# A minibinder against a DUF721 domain-containing protein

Target sequence: MAYENGVDWRPLAPEARGRFRTFPDAVRAAFKELYREQNPFFAQIVDRWGELFPQLRARPLRFEDGVLYLAVRNAPTAFGVRPKLAGVRRVLSALPGAPADIKVKLEICAC

Starting binder sequence: SSPAARRMREVLREAMFNRDADVVFRIFVRDLGSPELGEKSKRIYEEAAAANPGDPDAMIKEFKRRFVALIRSHLQ

The predicted pose of the binder on its target:
């Protein structure tokens, strides 16, 4: 519902065609921007994922301590993706702002 | 870093990947917020909307600036 902790989060401004945002939308947008400022290399990866790896059955999950974690749906998918990781690492290492010694790991996640 | 900073990083990651703003907002309220923080955030939203009628990009820019400042002060 639109209420959380007794706060009505629905838009209070008159609706405009295509152009106001709900309060939760604004909160999410603010946190997303803050995340991007703190994690610019990973934000680039997420933004360009479909361009860089259009056929890869994996999604970027997080980038921590030089390691990109990729979510794959299940073990058969992980098996199919694993041989491609050297190529993924190579493409990522060529991107602007790439840190040294990028590693790529798979995590099985039904998300 | 502090437990609050850790929770903040988790909320930030969720905001990046979860397209359902209601879910992200509930996690924000559950993990970082309070009724007071919710009310202050809502006031910032209302003021930004009132200051930028018909200009959602300007409204969001003002909201983001003030909301981030509020969140940082709350976590200190």
């Amino acid at each position: 519902m639109a209420y959380e902790n007794g706060v009505d989060w629905r838009p209070l401004a008159p609706e405009a065609r295509g152009r106001f945002r709900t309060f939760p939308d604004a909160v999410r947008a603010a946190f997303k921007e803050l995340y991007r400022e703190q994690n610019p290399f990973f934000a680039q990866i997420v933004d360009r994922w479909g361009e860089l790896f259009p056929q890869l059955r994996a999604r970027p999950l997080r980038f921590e301590d030089g390691v990109l974690y990729l979510a794959v749906r299940n073990a058969p998918t992980a098996f199919g993706v694993r041989p491609k990781l050297a190529g993924v690492r190579r493409v990522l290492s060529a991107l602007p702002g790439a840190p040294a010694d990028i590693k790529v790991k798979l995590e099985i996640c039904a998300c | 870093s502090s437990p609050a900073a850790r929770r903040m990083r988790e909320v930030l990651r969720e905001a990046m990947f979860n397209r359902d703003a209601d879910v992200v907002f509930r996690i924000f309220v559950r993990d970082l917020g309070s009724p007071e923080l919710g009310e202050k955030s809502k006031r910032i939203y209302e003021e930004a909307a009132a200051a930028n009628p018909g200009d959602p990009d300007a409204m969001i820019k003002e909201f983001k600036r003030r909301f981030v400042a509020l969140i940082r002060s709350h976590l200190q």

All structures and binding outcomes here are computed predictions, not measurements.

## Around the target's Phe23, Arg28 and Phe31

Is predicted binding preserved, improved or reduced with serine in place of the binder's Val29, asparagine in place of Lys42 and arginine in place of Ile71?

Result: Reduced, so the starting design remains the parent, the best design so far. Lys42 rests on target Phe23 and Ile71 on target Phe31, while Val29 has no stable contact. The variant cannot be placed reliably; lost packing on those rings is plausible, but no single mutation can be blamed.

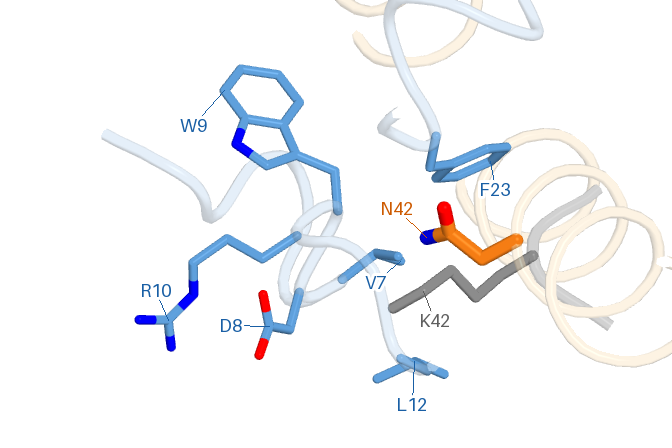
Asparagine (orange) replacing Lys42 (gray), overlaid on the parent's pose near target Trp9 and Phe23 (blue). The close-ups each come from a single predicted structure, whose polar contacts are dashed; the text goes by what most predictions agree on, which may be fewer bonds.

With tyrosine in place of Val24, would the binder hold the target more firmly?

Result: No, less firmly in the prediction, and the parent stays. Val24 lies against target Arg28. The variant's pose is uncertain, but a large ring may not fit where valine does.

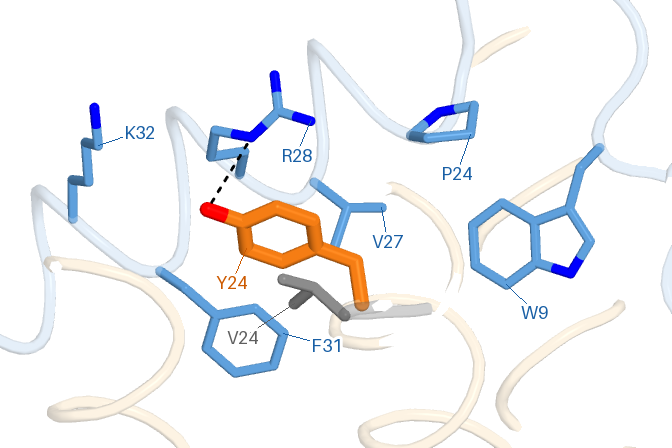
Tyrosine replacing Val24, near target Val27, Arg28 and Phe31.

Should glutamine in place of the binder's Met59 go into affinity maturation?

Result: Optional; predicted binding seems unaffected, and methionine stays. Met59, on the fourth helix, only grazes target Arg21, and glutamine finds no lasting partner. Despite some shifts elsewhere, this position appears to contribute little.

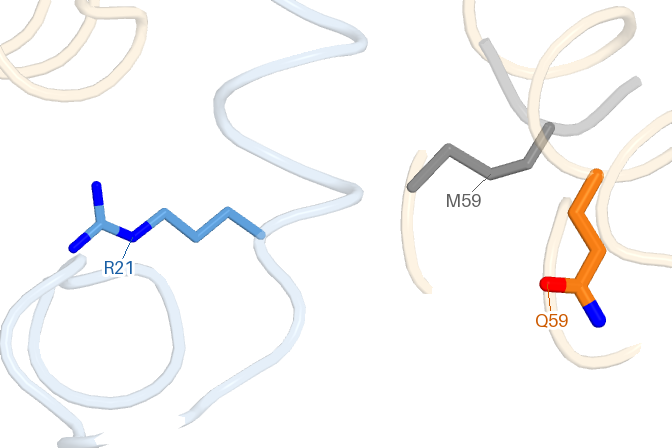
Glutamine replacing Met59, near target Arg21.

Would a variant with leucine in place of Ala15 bind less well than the parent?

Result: Yes, it is predicted to, and it is dropped. Ala15 nestles against target Phe31 and Lys32 and makes a backbone hydrogen bond to target Arg28. Leucine yields no dependable pose, perhaps because so close an approach needs a small side chain.

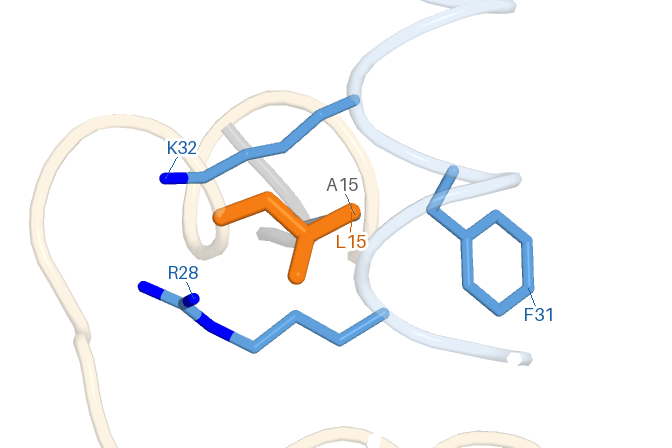
Leucine replacing Ala15, near target Arg28, Phe31 and Lys32.

How does predicted binding respond to leucine in place of the binder's Phe25?

Result: It is preserved, and the parent is kept. Leucine retains the contacts with target Phe23, Pro24 and Val27 and adds target Trp9, although binder Phe28 loses target Val27. A sizeable hydrophobic side chain seems sufficient here, aromatic or not.

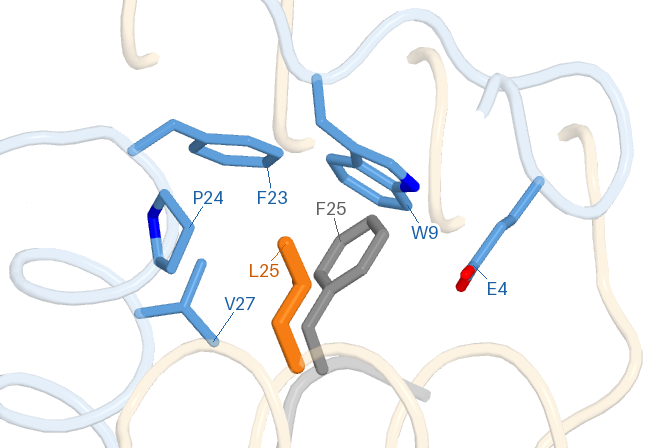
Leucine replacing Phe25, near target Trp9, Phe23, Pro24 and Val27.

Would the binder hold on more firmly with tyrosine in place of Phe67?

Result: Yes, far more firmly by prediction, and this variant becomes the parent. Both rings touch target Val27, Ala30 and Phe31, so local contacts do not explain the gain. Elsewhere, binder Arg13 and Tyr45 gain hydrogen bonds to the target backbone at Leu61 and Ala13, respectively, while some packing is lost. The benefit may come from a shift in how the whole binder sits.

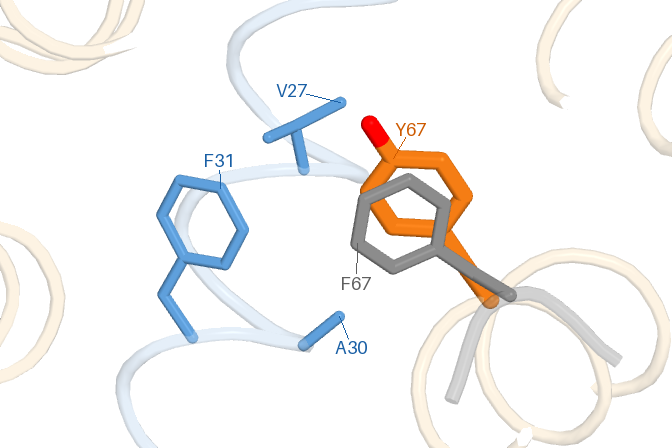
Tyrosine replacing Phe67, near target Val27, Ala30 and Phe31.

## The binder's first helix and adjoining loop

Should the binder take forward isoleucine in place of Leu12, glutamine in place of Phe25 and valine in place of Ile60?

Result: No; together they severely undermine predicted binding. In the parent, Leu12 meets target Phe31, Leu34 and Tyr35, Phe25 covers the patch around target Phe23, and Ile60 touches target Phe20. No reliable pose emerges. Polar glutamine on a hydrophobic patch is one suspect, though its effect is not isolated.

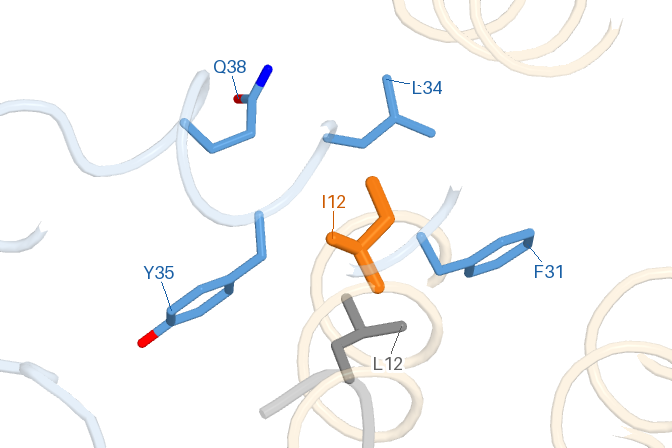
Isoleucine replacing binder Leu12, near target Phe31, Leu34 and Tyr35.

Would a variant with proline in place of Arg13, glutamate in place of Asp22 and methionine in place of Ile60 bind less well?

Result: Yes, far less well in the model, so the parent stays. Arg13 leans on target Tyr35 and bonds to the backbone of target Leu61, Asp22 skims target Thr22 and Pro24, and Ile60 meets target Phe20. The new contacts are uncertain, but proline cannot donate a hydrogen bond and may distort the first helix. The other mutations may also contribute.

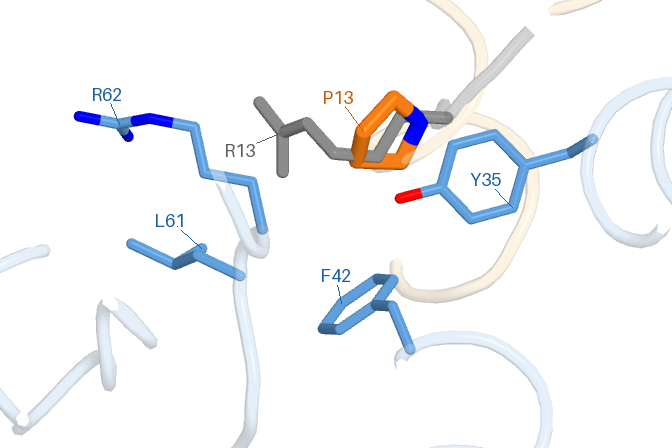
Proline replacing Arg13, near target Tyr35, Leu61 and Arg62.

Is predicted binding preserved, improved or reduced with phenylalanine in place of the binder's Met16?

Result: Improved, giving a new parent. The ring keeps methionine's contacts with target Tyr35, Arg36 and Val46 and exchanges target Lys32 for Ala43. A broad, rigid side chain may better fill the space between these two target helices.

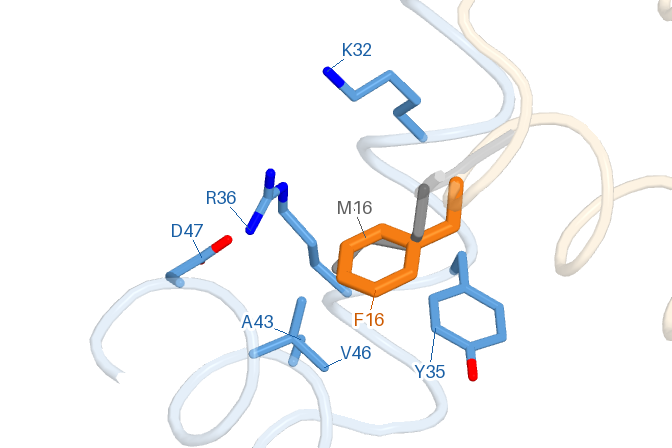
Phenylalanine replacing Met16, near target Tyr35, Arg36, Ala43 and Val46.

Would the binder hold on more firmly with phenylalanine in place of Met8, asparagine in place of Arg19 and phenylalanine in place of Tyr67?

Result: Yes, the predicted hold is firmer, and all three enter the parent. Phe8 brushes target Phe31, Leu34 and Gln38, where methionine has no persistent contact. Asn19 hydrogen-bonds to target Arg28, which arginine hardly reaches, and may also relieve repulsion between positive charges. Phe67 keeps the same partners as tyrosine. The credit cannot be divided, but the tyrosine hydroxyl appears dispensable in this combination.

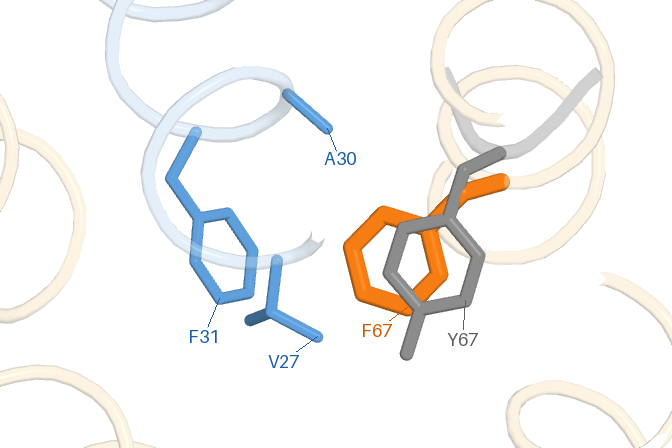
Phenylalanine replacing Tyr67, near target Val27, Ala30 and Phe31.

Does aspartate in place of the binder's Asn19 belong in affinity maturation?

Result: It is optional; computed binding is about the same, and asparagine stays. The hydrogen bond to target Arg28 becomes a salt bridge. The added attraction may be offset by the cost of stripping water from the charges.

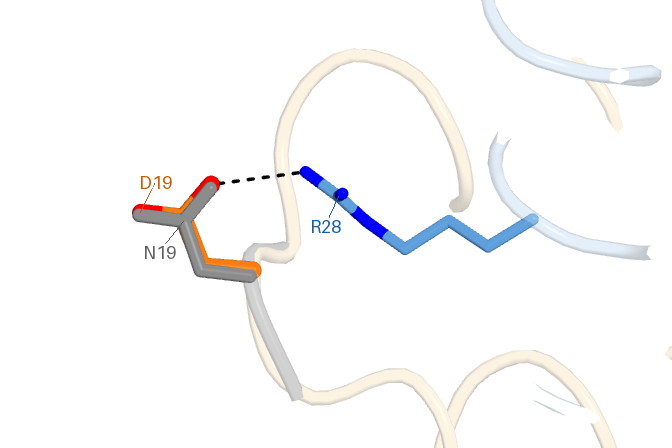
Aspartate replacing Asn19, near target Arg28.

Would a variant with phenylalanine in place of both Leu12 and Met59, and leucine in place of Ile60, bind less well?

Result: Yes, predicted binding falls steeply, and the variant is discarded. Binder Leu12 fits among target Phe31, Leu34 and Tyr35, Met59 is peripheral, and Ile60 now rests on target Arg21 and Ala26. Crowding at position 12 is possible, but three mutations and no trustworthy pose leave the cause open.

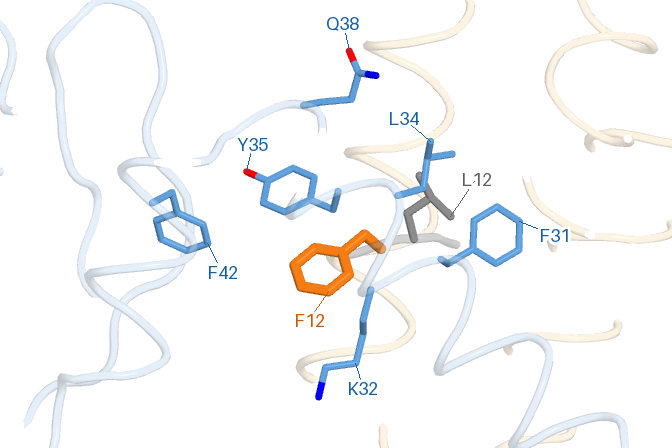
Phenylalanine replacing binder Leu12, near target Phe31, Leu34 and Tyr35.

## Along the target from Arg21 to Glu33

What happens to predicted binding with phenylalanine in place of the binder's Ala21?

Result: It is greatly reduced, so alanine stays. Ala21, on the second helix, tucks against target Pro24, Asp25 and Arg28. The variant finds no convincing placement, probably because this snug site has no room for a ring.

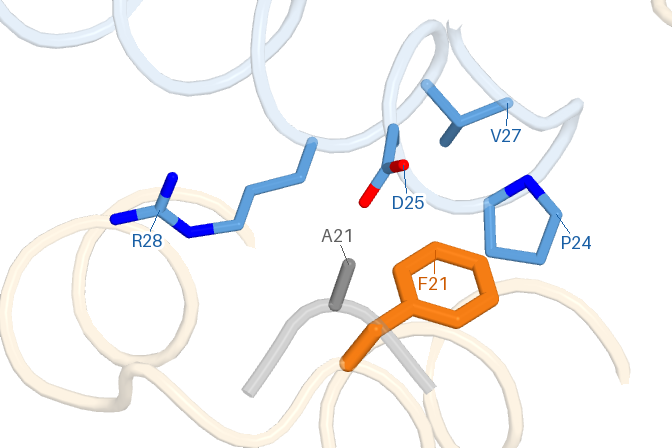
Phenylalanine replacing Ala21, overlaid on the parent's pose near target Pro24, Asp25 and Arg28.

With aspartate in place of Ala15, tyrosine in place of Val29 and leucine in place of Tyr45, would the binder hold more firmly?

Result: No, the modelled hold is far weaker, and the parent stands. Ala15 adjoins target Phe31, Val29 now contacts target Glu4, Asn5 and Trp9, and Tyr45 hydrogen-bonds to the target backbone at Arg21 and Phe23. The variant's pose is unresolved. Burying a charge, adding bulk and losing hydrogen bonds could each contribute.

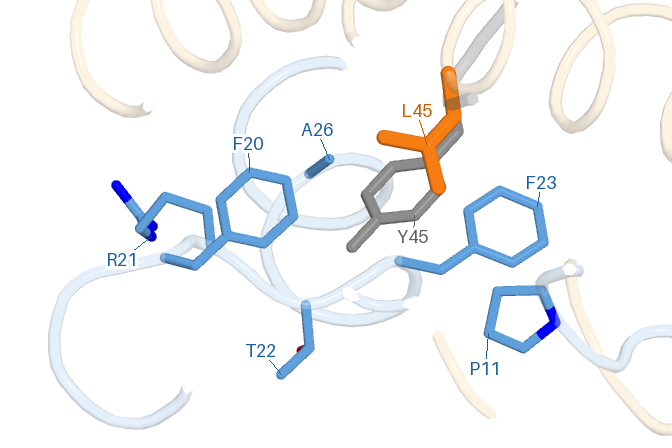
Leucine replacing Tyr45, overlaid on the parent's pose near target Arg21, Thr22 and Phe23.

Should the binder take forward glutamate in place of Pro35, phenylalanine in place of Tyr45 and arginine in place of Pro56?

Result: No; they weaken predicted binding. Glu35 loses proline's contact with target Val7, and position 56 shifts from target Arg19 to Gly18. Phe45 still touches target Phe23 and Ala26 but, lacking a hydroxyl, loses the bonds to the target backbone. That loss plausibly matters, though it is not tested alone.

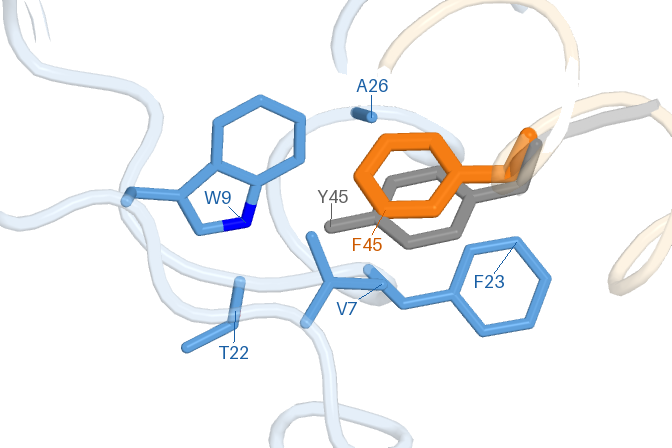
Phenylalanine replacing Tyr45, with the parent overlaid on the variant's pose, near target Thr22, Phe23 and Ala26.

Would a variant with phenylalanine in place of Tyr45, isoleucine in place of Glu46 and leucine in place of Lys64 bind less well?

Result: Yes, far less well by prediction, and the parent remains. Glu46 touches target Leu12, while Lys64 lies along target Ala29 and Ala30 and forms a salt bridge with target Glu33. No clear pose results. The new side chains can supply neither that bridge nor Tyr45's hydrogen bonds, and these losses may compound.

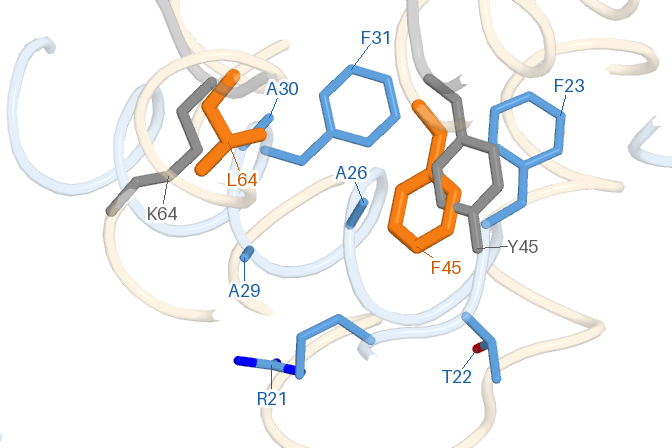
Phenylalanine replacing Tyr45 and leucine replacing Lys64, overlaid on the parent's pose near target Arg21, Phe23, Ala29 and Ala30.

## The whole interface

The best design has phenylalanine in place of both Met8 and Met16, and asparagine in place of Arg19. It is predicted to bind far better than the start, with a confidently modelled interface.

Final binder sequence: SSPAARRFREVLREAFFNNDADVVFRIFVRDLGSPELGEKSKRIYEEAAAANPGDPDAMIKEFKRRFVALIRSHLQ

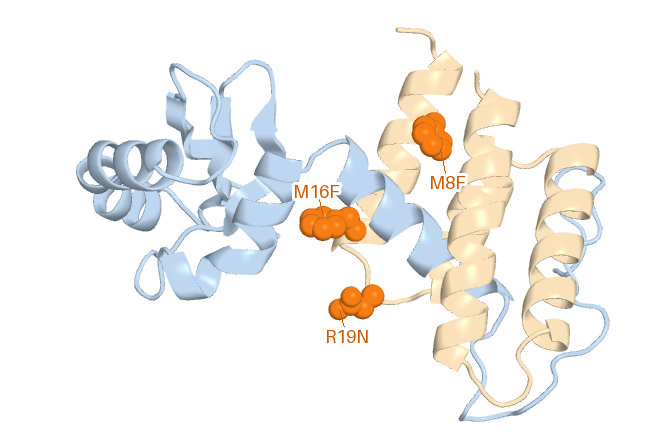
The final complex, with the target pale blue, the binder pale orange and side chains that differ from the start as orange spheres.

The predictions favor hydrophobic cover for the target's Phe23, Val27, Ala30, Phe31 and Leu34, supplied by binder Leu12, Phe25, Phe28, Phe63, Phe67 and Ile71. Leucine also serves at binder position 25, and tyrosine can serve at 67. At 16, phenylalanine is preferred to methionine.

Around this core, they favor asparagine or aspartate at binder position 19, facing target Arg28. They also support keeping binder Arg13 and Tyr45 for bonds to the target backbone, and Lys64 for target Glu33, although that evidence comes from combined mutations.

Above all, the predictions argue against bulky replacements for binder Ala15, Ala21 and Val24. More tentatively, they discourage polar groups in the hydrophobic face and proline at binder position 13.